Q: The target is dynein light chain from Ectocarpus: MADDEQAASEAQESVTERKIEVLIAEIPEELQQKAKRRVCLAMDKYDIEKDIATDVKKHFDEECEGSWHCVSGRSFGCSVTHETKHLFFFKCDQMFVLLFCSPE

The starting design is a 76-residue minibinder: QRENGLVLTLDDGKATVVITPDGDVFIRIVDDDGVYEQESYVDDDGDLVIIVYNVNDPDDTLTVVVDLKEFRRLFR

Modelled complex:
């Protein structure tokens, strides 16, 4: 199901060392790794945060079932409903990323 | 009723984005210095993009990208 080989191949594009801290993980580990790697790649390519969040959200819409939503920002907190259970919240360097899927 | 949906708080309460369980999107900015700007648009794929940013600090930014069509379906 997961394409670990493709993810490993794309890892060669990221030359910037980045610190990742996971805050909330309510999705499968495979998707967690995809999100981390996609954010790192997006941060290498884009200087503007809107492009990063958009790139990550649309990547997940293409690769995964469901409709995904993404939030990025330097210093935000989140409080989640009990209905939003497909959620991954992590920090990559100074940037927080929240990625979640509406259940269906 | 549901209590809260998704609440995003930037810079210790200076900017707040709330997405309720009913799917309303509410943005509140407390900006005594007038440094935050906000823009929103719907992109070509139908996603709602909301950007709140500090004009004096390009790293002080919050970007929300939600699938507007699917988000609204939960509100009917």
């Amino acid at each position: 199901m997961a394409d670990d080989e493709q993810a490993a191949s794309e890892a060669q594009e990221s030359v910037t060392e980045r610190k990742i801290e996971v805050l909330i993980a309510e999705i499968p580990e495979e998707l967690q790794q995809k999100a981390k790697r996609r954010v790192c790649l997006a941060m290498d390519k884009y200087d503007i945060e809107k492009d990063i969040a958009t790139d990550v959200k649309k990547h997940f819409d293409e690769e995964c079932e469901g409709s995904w939503h993404c939030v990025s920002g330097r210093s935000f907190g989140c409080s989640v409903t009990h209905e939003t259970k497909h959620l991954f919240f992590f920090k990559c360097d100074q940037m927080f990323v929240l990625l979640f899927c509406s259940p269906e | 009723q549901r209590e809260n949906g998704l609440v995003l708080t930037l810079d210790d309460g200076k900017a707040t984005v709330v997405i309720t369980p009913d799917g309303d999107v509410f943005i509140r900015i407390v900006d005594d210095d007038g440094v935050y700007e906000q823009e929103s648009y719907v992109d070509d794929d139908g996603d709602l993009v909301i950007i709140v940013y500090n004009v004096n600090d390009p790293d002080d930014t919050l970007t929300v990208v939600v699938d507007l069509k699917e988000f609204r379906r939960l509100f009917r």

What is the site like?

A: Binder strands pair with the target backbone at C70 and S72, and at G77 and S79. Target V71, F76 and C78 offer a hydrophobic patch, while a target helix presents K50, K57 and K58. All structures and effects here come from comparing computed models of the interface, and none is measured.

Q: Each step edits the best design so far, the parent sequence. Is the T63A variant predicted to be a stronger binder or a weaker one?

A: Neither; it comes out about equal. Alanine keeps the backbone hydrogen bond with target S72 and the packing against K50, and adds contact with E49. Strand pairing uses the main chain, which may explain the tolerance. The edit is not kept.

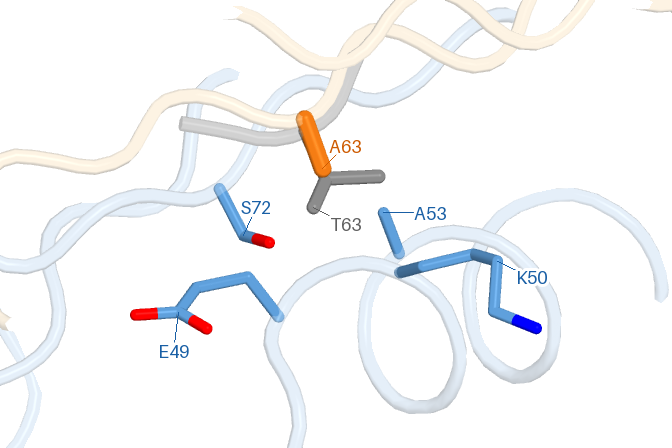
T63A near target E49, K50, A53 and S72, with the old side chain gray, the new one orange and target residues blue. The close-ups each come from a single predicted structure, whose polar contacts are dashed; the description keeps to bonds found in a majority of the models.

Q: Is D47E expected to increase affinity?

A: No, a decrease is expected. On its strand, binder D47 forms salt bridges with target K57 and K58. The longer glutamate bridges only to K57, and binder D43 also loses its bridge to K58. The charge is unchanged, so reach and geometry probably matter here. Aspartate stays.

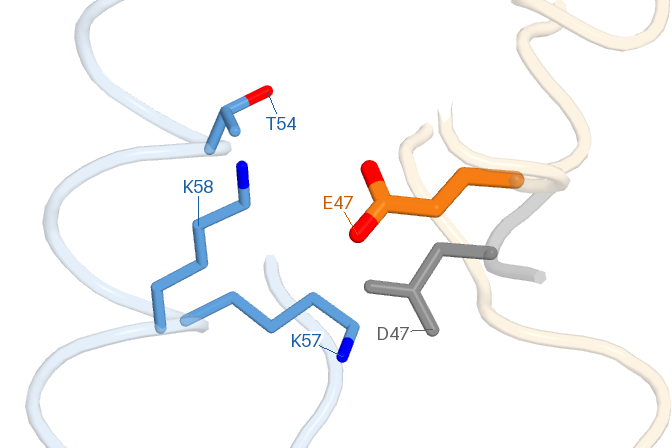
D47E beside target T54, K57 and K58.

Q: Suppose someone swaps in G5A, T61V and E70T. Is that an upgrade?

A: Yes, a predicted upgrade, and these loop edits all enter the parent sequence. Binder T70 hydrogen-bonds to target S67 and S102 and removes a negative charge near target E104. Binder R73 and L74 gain packing on target P103 and F100, respectively. Meanwhile, binder A5 loses the backbone bond to target T81, and V61 only grazes target E49, where threonine packs. Position 70 is a plausible source of the gain, but no variant isolates it.

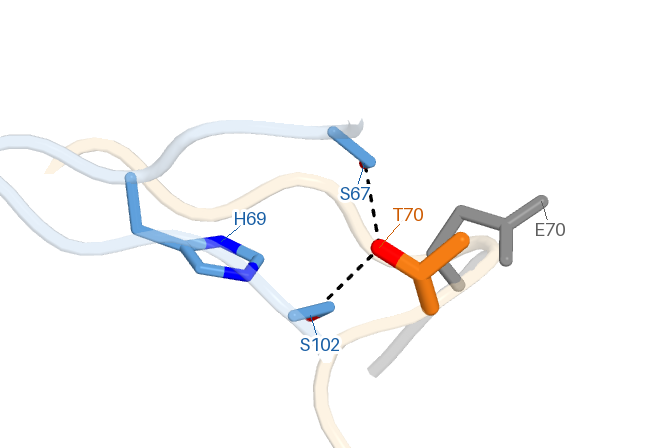
E70T with target S67, H69 and S102.

Q: Do E39Q, D57Y and F71H together make a stronger binder or a weaker one?

A: A weaker one in the model, so they are dropped. The binder loses the salt bridge from loop residue D57 to target R74, the packing of helix residue F71 on target H69, and the faint contact of E39 with target K50. None of the replacements makes steady contact, and binder T70 loses hydrogen bonds too. The blame cannot be assigned to one edit.

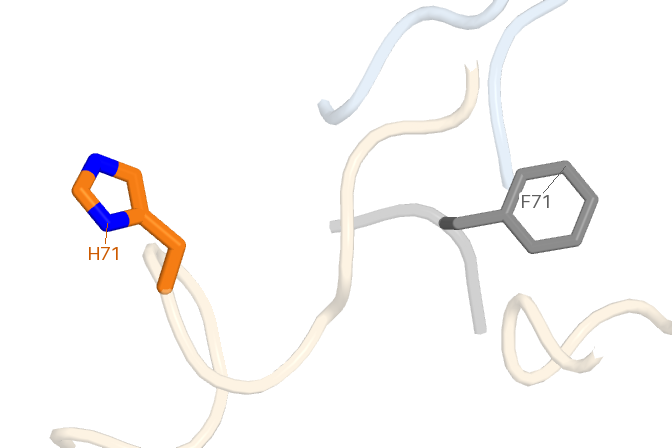
F71H, with the parent binder laid onto the new pose.

Q: Should D59E raise affinity?

A: No change is expected. Binder D59, in a loop, only brushes target R74, whereas glutamate reaches it and forms a salt bridge. The cost of ordering and desolvating a flexible side chain may cancel the benefit. The parent sequence stands.

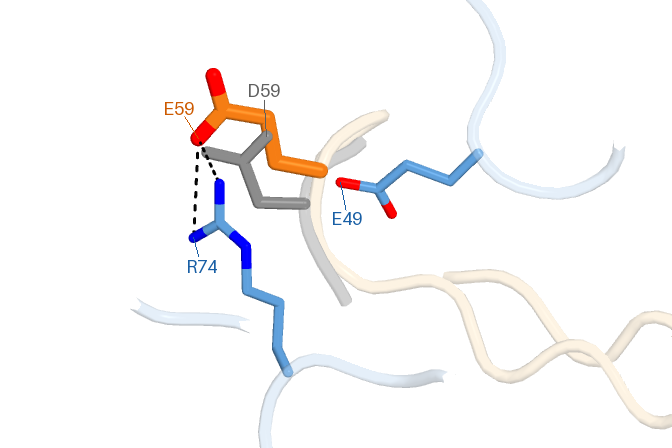
D59E near target E49 and R74.

Q: Would swapping in L8I, D47S and V64Y be an upgrade?

A: No, a large predicted downgrade, and these strand edits are discarded. Binder I8 keeps target V71 and F76 but loses C78. Binder S47 trades the salt bridges to target K57 and K58 for a hydrogen bond to K57. Binder Y64 still rests on target V71, but nearby binder V66 loses target H69. Lost charge and altered hydrophobic fit could both contribute.

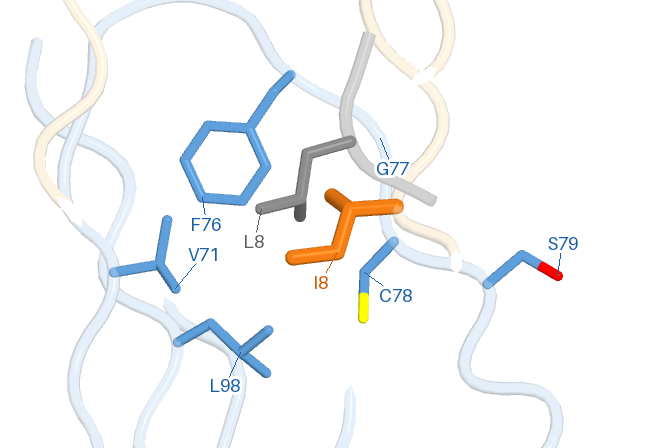
L8I among target V71, F76, G77, C78, S79 and L98.

Q: Which better describes V66L, stronger or weaker?

A: Stronger, by prediction, and it joins the parent sequence. This strand position lies against target H69 before and after, and the larger leucine may fill the space better. Elsewhere, binder A5, T9 and R73 gain hydrogen bonds to target H82, G77 and P103, respectively, although binder D57 loses its bridge to target R74.

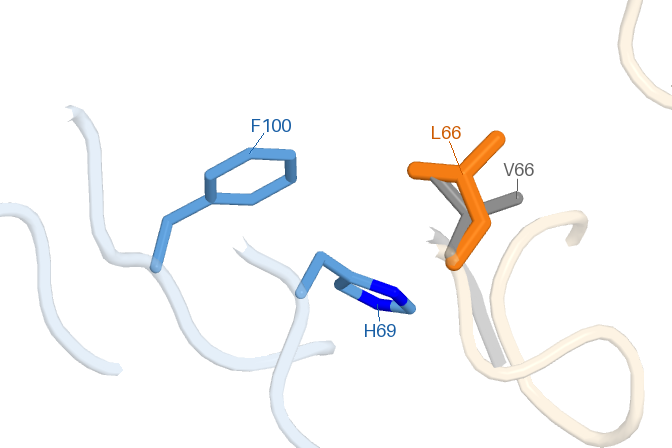
V66L beside target H69 and F100.

Q: Is D59S expected to increase affinity?

A: No, it is expected to stay about level. Serine hydrogen-bonds to target R74, which aspartate only skims, and binder D57 regains its bridge there. However, binder L10 comes away from target F76. The edit is not carried forward.

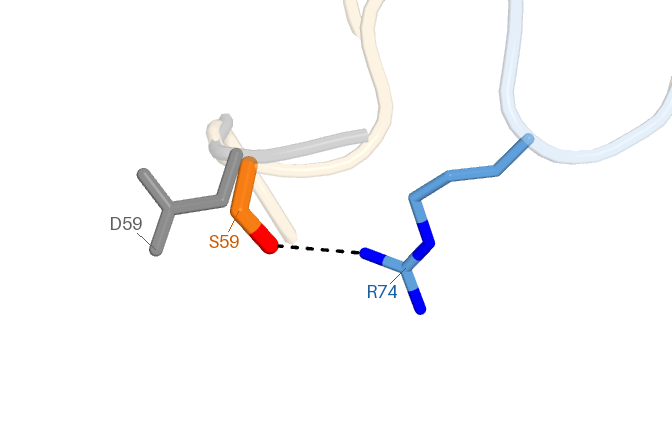
D59S with target R74.

Q: Suppose D59E goes in with binder L66 now present. Is that an upgrade?

A: More of a wash, the model says. A glancing contact with target R74 again becomes a salt bridge without a clear benefit, so the binder keeps D59.

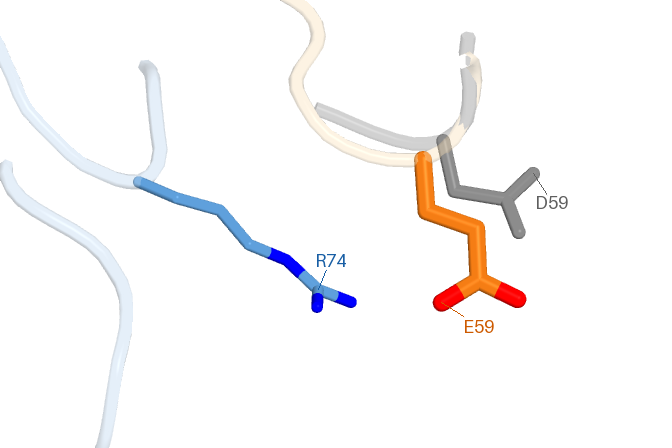
D59E with target R74.

Q: Is the E3D variant stronger or weaker?

A: Neither; predicted binding is equivalent. This loop residue hydrogen-bonds to target H82 through its backbone, which the shorter aspartate does too. The parent sequence is unchanged.

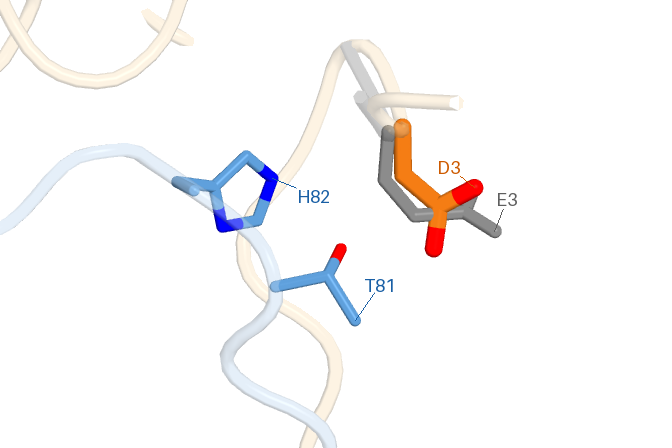
E3D near target T81 and H82.

Q: Should V65T improve affinity?

A: No change is expected. Binder V65 lies against target A53, T54 and K57. The similarly shaped threonine keeps the strand pairing with target C70 and hydrogen-bonds to T54, but gives up packing on A53. That looks like an even trade, and valine stays.

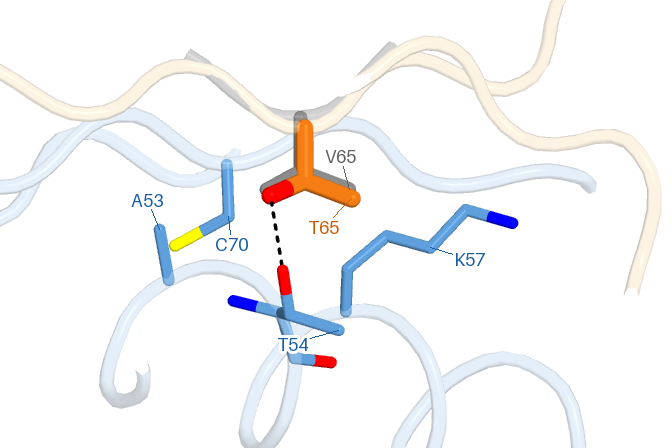
V65T with target A53, T54, K57 and C70.

Q: Would V49Q be an upgrade?

A: No, a predicted wash. This strand residue exchanges packing on target K50 for a hydrogen bond to target T54, apparently of similar worth. It is not adopted.

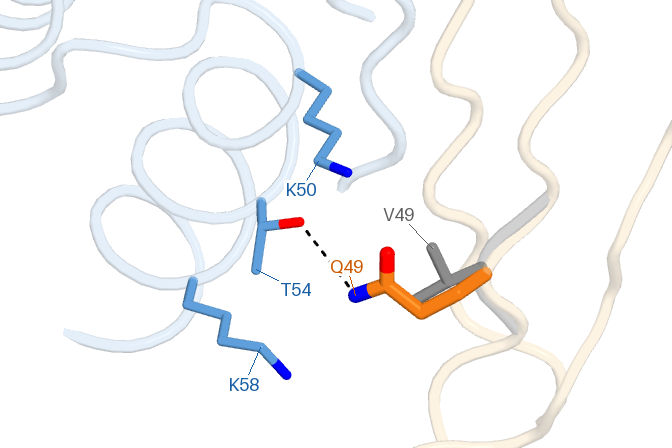
V49Q near target K50, T54 and K58.

Q: With E3D, N4R and T63A combined, is the binder stronger or weaker?

A: Weaker in the prediction, so the set is rejected. Binder position 3 loses its bond to target H82, which the new R4 hardly reaches, while A63 shifts its packing from target A53 to E49. Binder D43 and D47 both lose their bridges to target K58. E3D and T63A are each neutral alone, the latter in an earlier parent sequence, so N4R or the combination may be responsible.

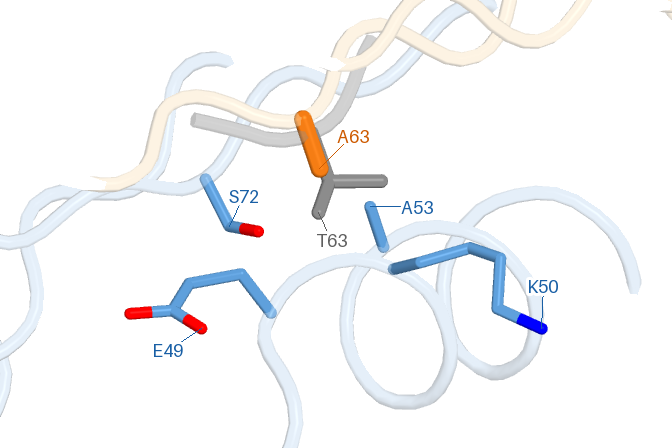
T63A beside target E49, K50, A53 and S72.

Q: Are E3H, D45E and L74P expected to increase affinity?

A: No, a large decrease is expected, and none is kept. Binder H3 loses the bond to target H82, and E45 touches target K58 without the former salt bridge. Binder L74 packs against target T84 and F100, whereas proline makes no lasting contact. Proline also lacks a backbone NH and could disrupt this helix, though its share of the loss is unknown.

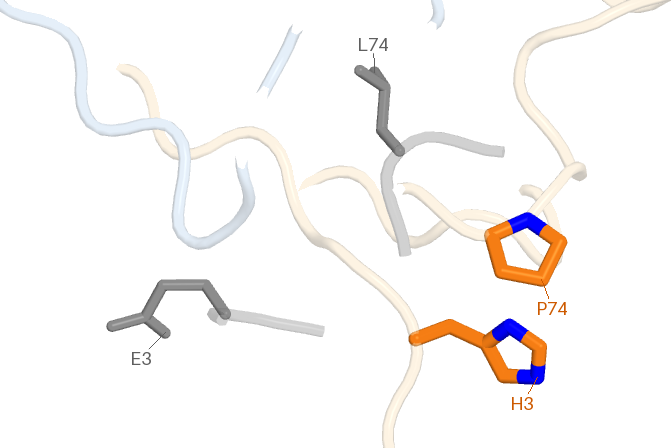
L74P and E3H, with the parent binder laid onto the new pose.

Q: Suppose someone swaps in Y41W, D47N and V64K. Is that an upgrade?

A: No, a severe predicted downgrade, and the parent sequence stands. The model cannot place this binder reliably, so no new contacts can explain it. Chemically, D47N removes the charge facing target K57 and K58, V64K puts a charge where valine meets target V71, and Y41W adds bulk near target K50. Any of these might hurt.

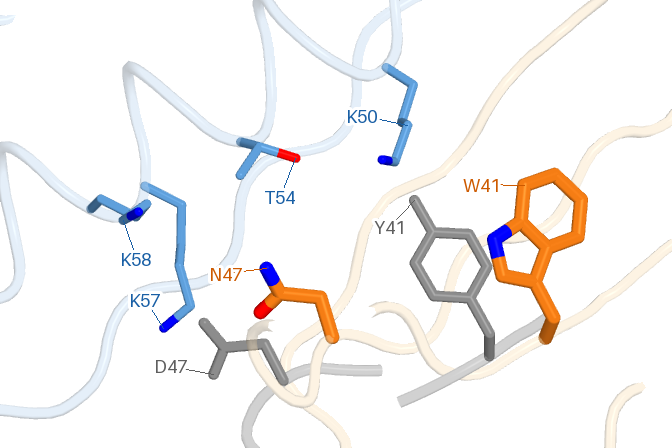
D47N and Y41W with target K50, T54, K57 and K58.

Q: Do D59H, V61I and D67N give a stronger binder or a weaker one?

A: Neither; modelled binding is about the same. Binder loop positions 59 and 61 remain at the fringe of the interface. Binder N67 keeps the backbone bond to target H69, and sheds both a salt bridge with target K57 and a repulsion from target D61, which may offset each other. These edits are left out.

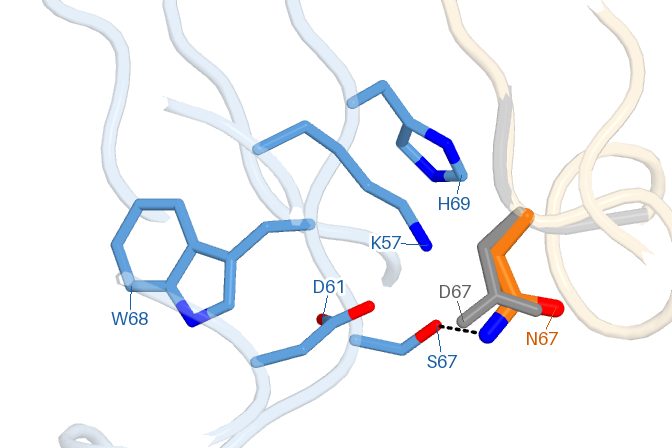
D67N among target K57, D61, S67, W68 and H69.

Q: Which design is best overall?

A: The one carrying G5A, T61V, V66L and E70T: QRENALVLTLDDGKATVVITPDGDVFIRIVDDDGVYEQESYVDDDGDLVIIVYNVNDPDDVLTVVLDLKTFRRLFR

It is predicted to bind far better than the start, with a confidently modelled interface.

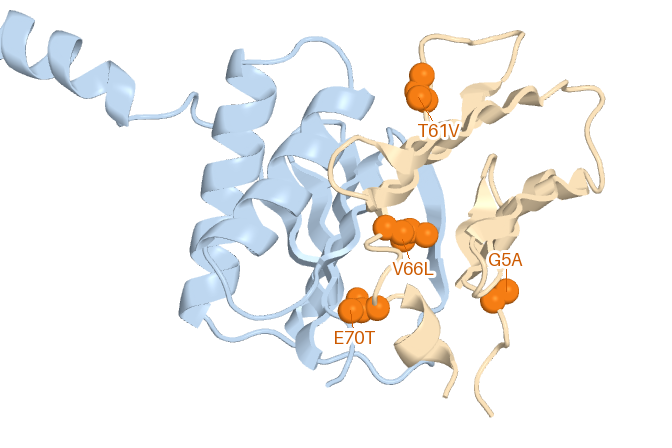
The whole final complex, with the target pale blue, the binder pale orange and side chains that differ from the start as orange spheres.

Q: What does this target want from a binder?

A: The predictions favor backbone pairing from binder positions 9, 63 and 65 to target G77, S72 and C70, backed by hydrophobic side chains. Binder L8, L10, L62 and V64 cover the patch around target V71 and F76. Binder L66 and F71 meet target H69, with leucine preferred to valine at 66, and binder L74 rests on target T84 and F100.

They also favor aspartates at binder positions 43, 45 and 47, facing target K57 and K58; at 47, even glutamate falls short. A small neutral hydroxyl side chain at binder position 70 appears to suit target S67 and S102, though that evidence comes from combined edits.

With the same caveat, they disfavor neutralizing binder position 47, bulk or charge at 64, histidine at 71 and proline at 74. Extra polar contacts from binder positions 49, 59 and 65 bring no clear predicted gain.